The target is a reductase from Bacteroidota.

Target sequence: MRKLIIQEWLSIDGYAADEKGSTDFFGSNEMNVDSDQDILEGMDSIDTILLGASTYKLFVEFWPTPQAEKEIIANHLNETPKIVFSNSLVKVGWGKWDNAKLQNGDAVDEVKKLKQQNGKNMVLWGSLSLSKSLLKANLIDEIEIRTVPIILGKGLRLFGESEQIEFETVATKTYKSGMTFVKYRLKHSQTSP

Starting binder: MSLSDWFFLIKMYDYLKFLYQEEGMSLEEVFEILKEILRKSGVSEEDYEFVFKLFERLFKELV

Here is the predicted structure of the unmutated complex.
């Protein structure tokens, strides 16, 4: 069965973003090289990238362009098929790769269908609202959390109010930036015997 | 800009959109916050201009 993995960055107190922008980790490849290398190494097991509309609109202006060619993940990112979930976009593209598909409708329903197909794993990048919906629907198999060493005090949360969901810790790592990484795998408490 | 940088940019965009749409902040105020964040980040002038123009265009589409 295909796994759906989310990869997210949070503060110590659980916020994905704050009003002042936690920029200590922005703008320096040196700070994030070891983290990005781990993501790159995981891409061999991924055959689908799931994107929300905002993430797509930001990514498409950079990744398929020559400006991105020097980034270590650009080749894998550009070559991996993408599904863009939006009810407002009319069409999507990805430069010369032409491997982005627009999906209208309920993302939960479509992800249920995708998980029943044969294939490699899928990764969701950068959409808080989509992540919340898929978590609520119990469709997330693994969560990779990168915790930046800051307390934000307020901001946008990845994990809002929901039912309790149990995960097991399967890997941990501390990066040179001071960022920590934890990989969680869903415990299937609703699984039939 | 790396994949990790882009994750922070996405979070920044979503929060600025929240300030505009939910907190009633003006576009002028949003863009001043964006400029301050980009200035503090120490990105190159080229990256600063690229990100600012991109965000500016996306926010105008919200109007």
């Amino acid at each position: 069965m295909r796994k759906l993995i989310i990869q997210e960055w949070l503060s110590i107190d659980g916020y994905a973003a704050d009003e002042k922008g936690s920029t200590d980790f922005f703008g320096s490849n040196e700070m994030n090289v070891d983290s990005d290398q781990d993501i790159l190494e995981g891409m061999d097991s991924i055959d689908t990238i799931l994107l929300g509309a905002s993430t797509y609109k930001l990514f498409v202006e950079f990744w398929p362009t020559p400006q991105a060619e020097k980034e270590i993940i650009a080749n894998h990112l550009n070559e991996t098929p993408k599904i863009v979930f939006s009810n407002s976009l009319v069409k999507v593209g990805w430069g010369k790769w032409d491997n982005a598909k627009l999906q209208n409708g309920d993302a939960v329903d479509e992800v249920k269908k995708l998980k029943q197909q044969n294939g490699k794993n899928m990764v969701l990048w950068g959409s808080l609202s989509l992540s919340k919906s898929l978590l609520k629907a119990n469709l997330i198999d693994e969560i990779e959390i990168r915790t930046v060493p800051i307390i934000l005090g307020k901001g946008l949360r990845l994990f809002g109010e929901s039912e309790q969901i149990e995960f097991e810790t399967v890997a941990t790592k501390t990066y040179k930036s001071g960022m920590t990484f934890v990989k969680y795998r869903l415990k299937h408490s609703q699984t039939s015997p | 800009m790396s994949l990790s940088d882009w994750f922070f940019l996405i979070k920044m965009y979503d929060y600025l959109k929240f300030l505009y749409q939910e907190e009633g902040m003006s576009l002028e105020e949003v863009f001043e916050i964006l400029k301050e964040i980009l200035r503090k980040s120490g990105v190159s002038e080229e990256d600063y201009e690229f990100v600012f123009k991109l965000f500016e265009r996306l926010f105008k589409e919200l109007v």

All structures here are predictions, and every effect rests on a model's score for the interface, not on measurement.

## Round 1: positions 35 and 47

What follows from K to R at binder position 35 (helix 2) and D to T at position 47 (helix 3)? The design is superior by the score and becomes the current lead. Neither position holds a steady contact before or after, though D47 grazes the target's Q67, so their contacts leave the gain unexplained.

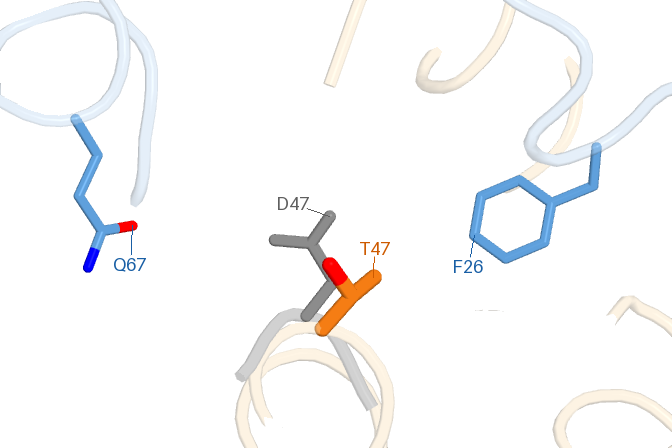
D to T at position 47 with target F26 and Q67, showing the old side chain in gray, the new in orange and target residues in blue. Here and below, any dashes link polar atoms that lie close in one sampled model; the description keeps to bonds found in a majority of the models.

## Round 2: positions 7, 17, 57 and 61

How does the binder fare with F to Y at position 7, K to L at 17, R to H at 57 and E to A at 61? It is far inferior to the current lead by the score. In helix 1, Y7 trades packing against target W125 for hydrogen bonds to E8 and W9, while L17 loses the bond to target S54. Helix 3 gives up salt bridges to the target's E61 and K57. Any of these losses could contribute.

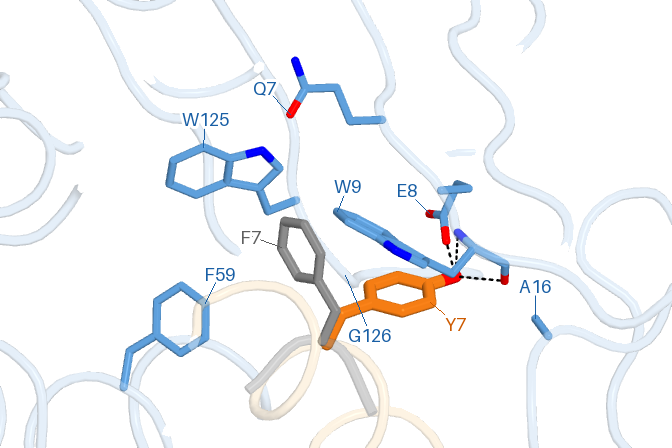
F to Y at position 7, with target E8, W9, W125 and G126.

## Round 3: positions 3 and 11

What do L to K at position 3 and K to Q at 11, both in helix 1, do? They are expected to reduce affinity. K3 keeps leucine's neighbors, target I39, F59, W63, I73 and W125, but brings a charge into this greasy pocket. Q11 still hydrogen-bonds to target E8 but cannot form a salt bridge. Either could be costly.

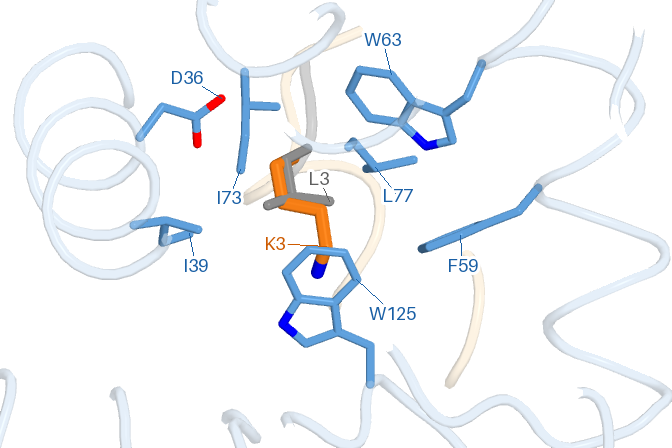
L to K at position 3, among target I39, F59, W63, I73 and W125.

## Round 4: positions 2, 15, 50 and 55

What about S to R at position 2, Y to R at 15, F to Y at 50 and F to W at 55? Binding becomes much less likely, by the model. Near the binder's tip, R2 loses a hydrogen bond to target D36. R15 in helix 1 leaves target A17, D18 and G155. In helix 3, Y50 leaves target F62, while W55 stays against target L58. New contacts form, but apparently do not compensate.

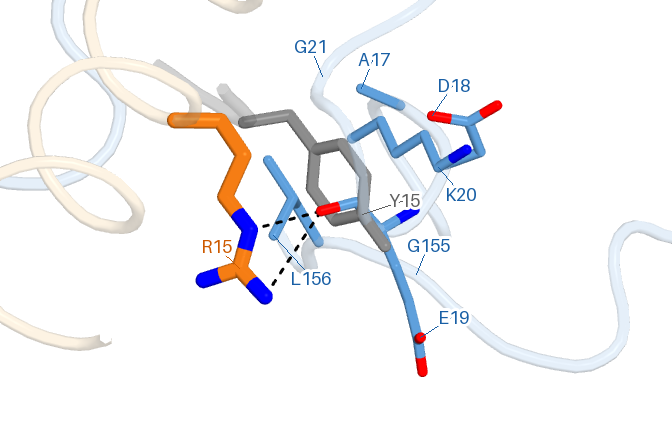
Y to R at position 15, with target E19, K20, G155 and L156.

## Round 5: positions 3, 11, 55 and 61

What happens with L to Q at position 3, K to N at 11, F to I at 55 and E to R at 61? The set is expected to hurt greatly. Polar Q3 retains only W63 and I73 of the target's pocket, and I55 hardly reaches target L58. N11 and R61 lose salt bridges to target E8 and K57, respectively. Poorer packing and lost charge pairing probably add up.

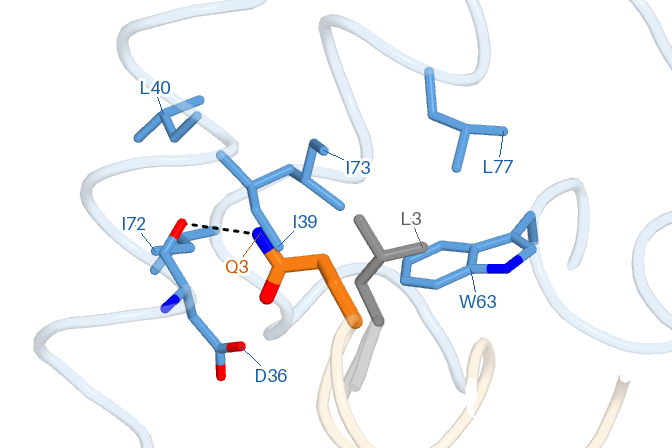
L to Q at position 3, with target I39, W63 and I73.

## Round 6: positions 4, 7, 10 and 37

What comes of S to T at position 4, F to M at 7, I to V at 10 and I to R at 37? These replacements are expected to enhance affinity and join those of round 1 in the current lead. T4 keeps a hydrogen bond to target D36 and adds packing against W9. Flexible M7 reaches target F59 as well as W9 and W125, while V10 preserves its predecessor's contacts. From helix 2, R37 swaps packing against target E19 for a salt bridge to D18. No single replacement can claim the gain.

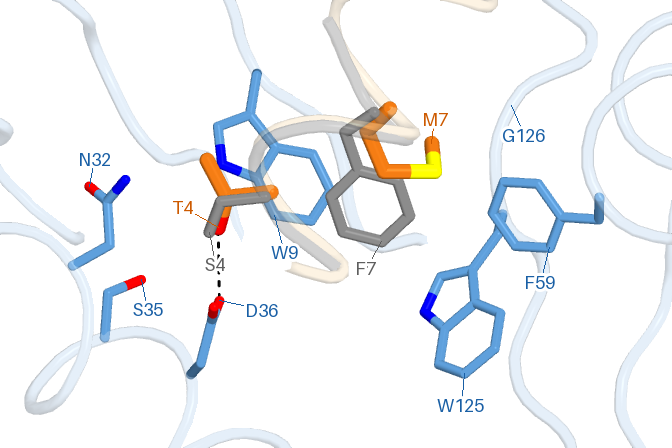
S to T at position 4 and F to M at 7, with target W9, D36, F59 and W125.

## Round 7: positions 5 and 41

Does it matter if D goes to E at position 5 and S to T at 41? The score is essentially unchanged, so the current lead stays. Both still lie against target F26. E5 adds a hydrogen bond to the backbone of target G27, and T41 in helix 2 exchanges target F25 for E19. Both replacements conserve the chemistry, which may explain the tie.

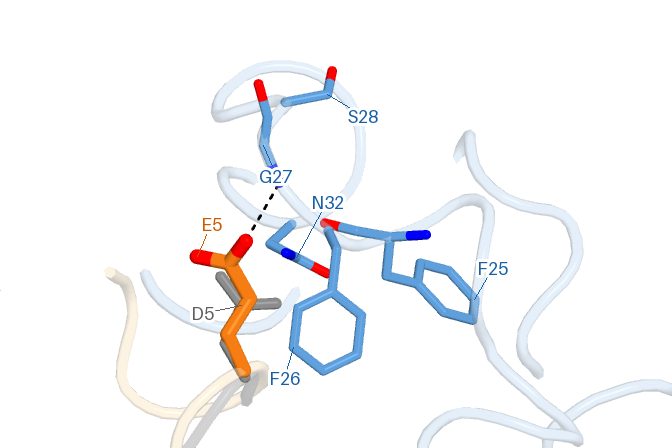
D to E at position 5, with target F26 and G27.

## Round 8: positions 7 and 14

How do M to V at position 7 and D to V at 14 compare? The result is inferior by the score. Short V7 touches target W9 but no longer F59 or W125, suggesting an underfilled pocket. Further along helix 1, V14 cannot keep aspartate's hydrogen bond to target S54.

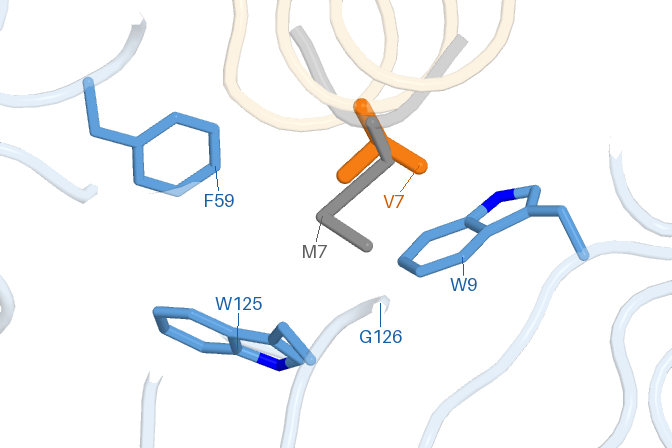
M to V at position 7, with target W9, F59 and W125.

## Round 9: positions 3 and 8

What is the effect of L to K at position 3 with F to L at 8? The pair is expected to reduce affinity sharply. Lysine again enters the hydrophobic pocket, now missing target I39. L8 keeps target W9 and F25 but loses A17, D18 and V148, so a broad ring seems to fit this patch better.

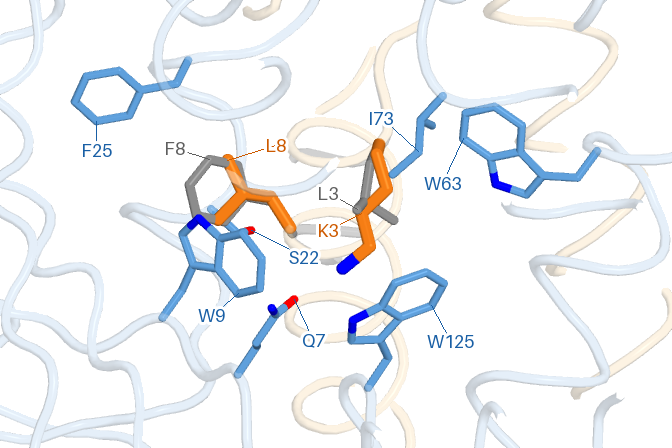
L to K at position 3 and F to L at 8, with target W9, F25, W63, I73 and W125.

## Round 10: positions 1, 5, 18 and 40

Where do M to I at position 1, D to V at 5, F to L at 18 and K to R at 40 leave the design? It is less likely to bind, by the model. I1 keeps its backbone bond to target E71, V5 stays against target F26, and R40 only brushes target T23. The clearest loss among them is in helix 1, where L18 no longer meets target L156.

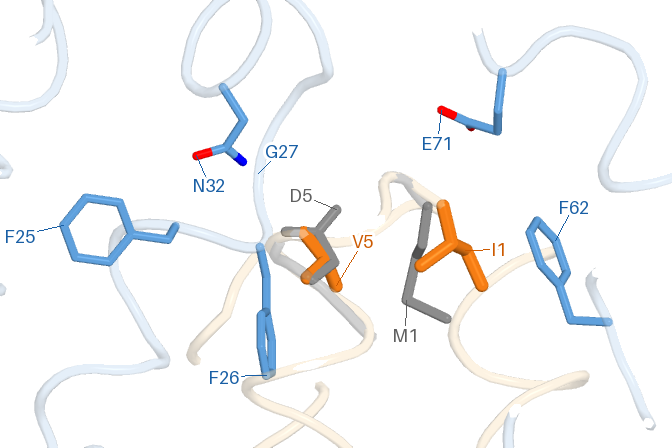
M to I at position 1 and D to V at 5, with target F26, F62 and E71.

## Round 11: positions 3, 5, 12 and 50

What results from L to M at position 3, D to W at 5, M to N at 12 and F to N at 50? The design is far inferior by the score. M3 trades target W63 for W9, and bulky W5 still contacts only target F26. Positions 12 and 50 contribute little contact before or after. The binder's S2 and T4 both lose hydrogen bonds to target D36, perhaps because the start of helix 1 shifts.

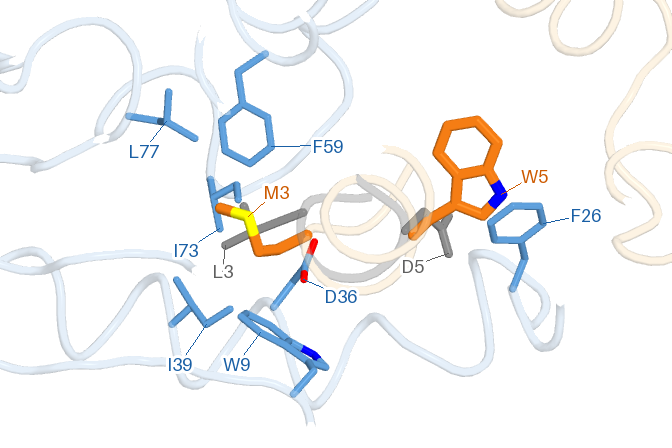
L to M at position 3 and D to W at 5, with target W9, F26, D36 and I39.

## Round 12: positions 1, 13, 15 and 18

How does the model judge M to Q at position 1, Y to V at 13, Y to W at 15 and F to Y at 18? They are expected to hurt considerably. Q1 and Y18 preserve their contacts, but the smaller V13 loses target S54, and W15 leaves target L156 for A17, E19 and K154. The original tyrosines may fit these surfaces better.

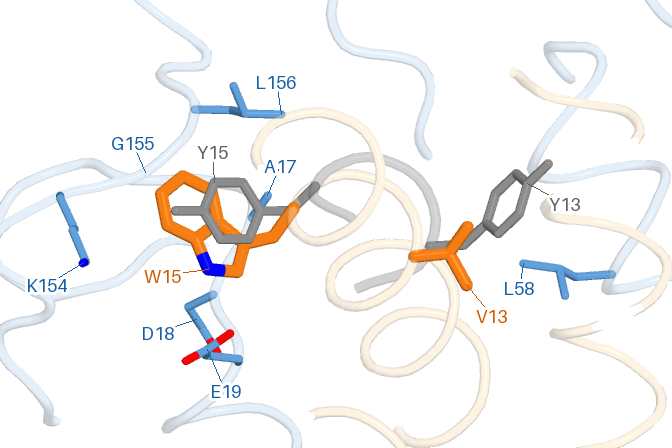
Y to W at position 15 and Y to V at 13, with target E19, L58, K154 and L156.

## Round 13: positions 8, 10, 11 and 13

What if helix 1 takes F to A at position 8, V to M at 10, K to Q at 11 and Y to E at 13? Predicted affinity falls steeply. A8 abandons the ring's entire patch, Q11 loses the salt bridge to target E8, and E13 scarcely meets target S54 and L58. M10 adds target G126, evidently too little to offset the rest.

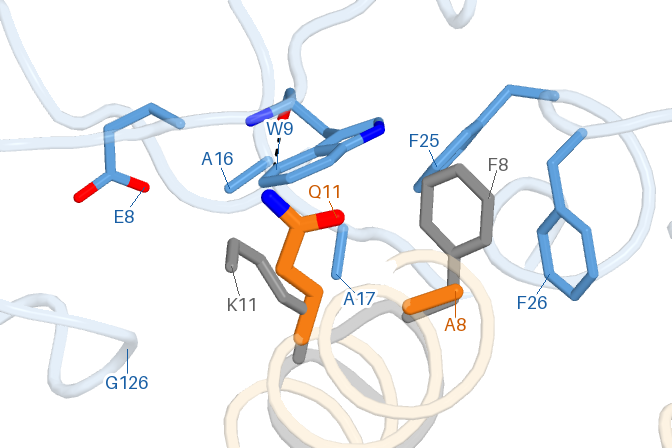
K to Q at position 11 and F to A at 8, with target E8, W9, A16 and F25.

## Round 14: positions 1, 4, 37 and 50

What do M to W at position 1, T to L at 4, R to Y at 37 and F to S at 50 bring? They make binding less likely, by the model. W1 gains target F26, while S50 loses already faint contacts. L4 has no hydroxyl for target D36, and Y37 exchanges the salt bridge to target D18 for neighboring contacts. The added packing may not repay those polar losses.

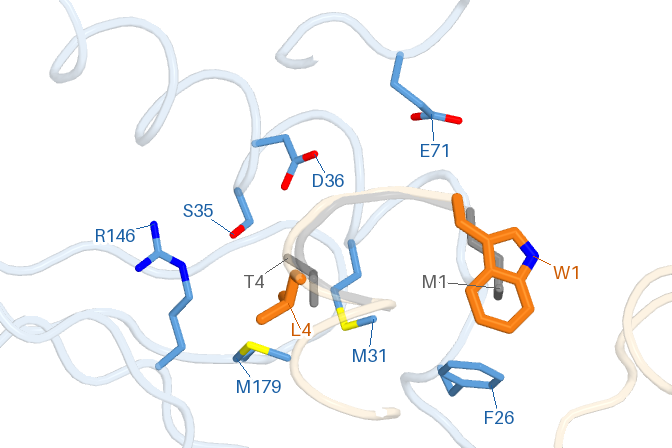
T to L at position 4 and M to W at 1, with target F26, D36, R146 and M179.

## Round 15: positions 2 and 50

What changes with S to G at position 2 and F to Y at 50? The pair is expected to hurt. Y50 gains a hydrogen bond to the backbone of target E61, but G2 loses the one to target D36. Glycine may also loosen the start of helix 1, as the binder's L3 loses contact with target W63.

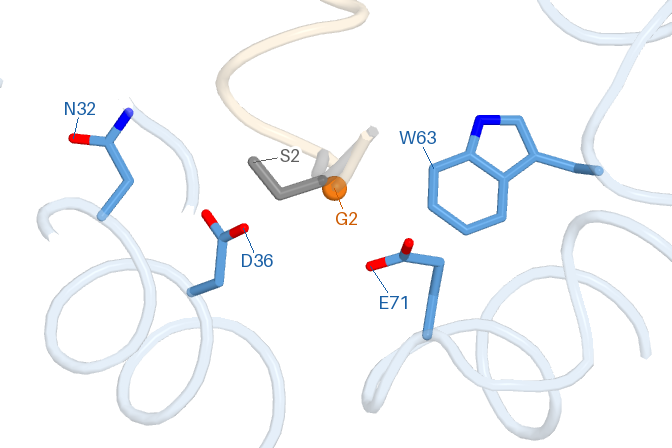
S to G at position 2, with target N32, D36, W63 and E71.

## What the target wants

The best design overall comes from round 6 and retains the replacements of round 1: MSLTDWMFLVKMYDYLKFLYQEEGMSLEEVFEILRERLRKSGVSEETYEFVFKLFERLFKELV

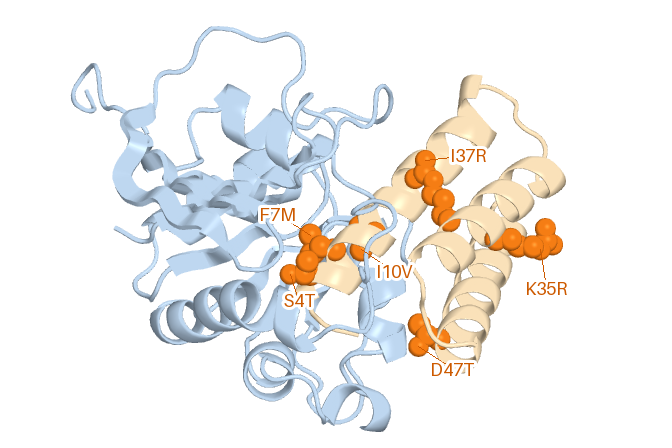
The final complex, with the target in pale blue, the binder in pale orange and side chains that differ from the start as orange spheres.

The predictions favor an interface carried by binder helix 1, although grouped replacements leave individual preferences tentative. They favor leucine at position 3 and methionine at 7 against the target's hydrophobic pocket, a compact nonpolar residue at 10, and the original aromatics at 8, 13, 15 and 18. The binder's W6, never replaced, also packs extensively.

Around this core, they favor small hydroxyl side chains at 2 and 4 for target D36, lysine at 11 for target E8, and hydrogen-bonding residues at 14 and 17 for target S54. The favored design also pairs its R37, R57 and E61 with the target's D18, E61 and K57, respectively.

Conservative changes at 5 and 41 appear tolerated. The predictions argue against polar or charged residues at 3, valine or tyrosine at 7, smaller side chains at 8 and 13, and giving up salt bridges.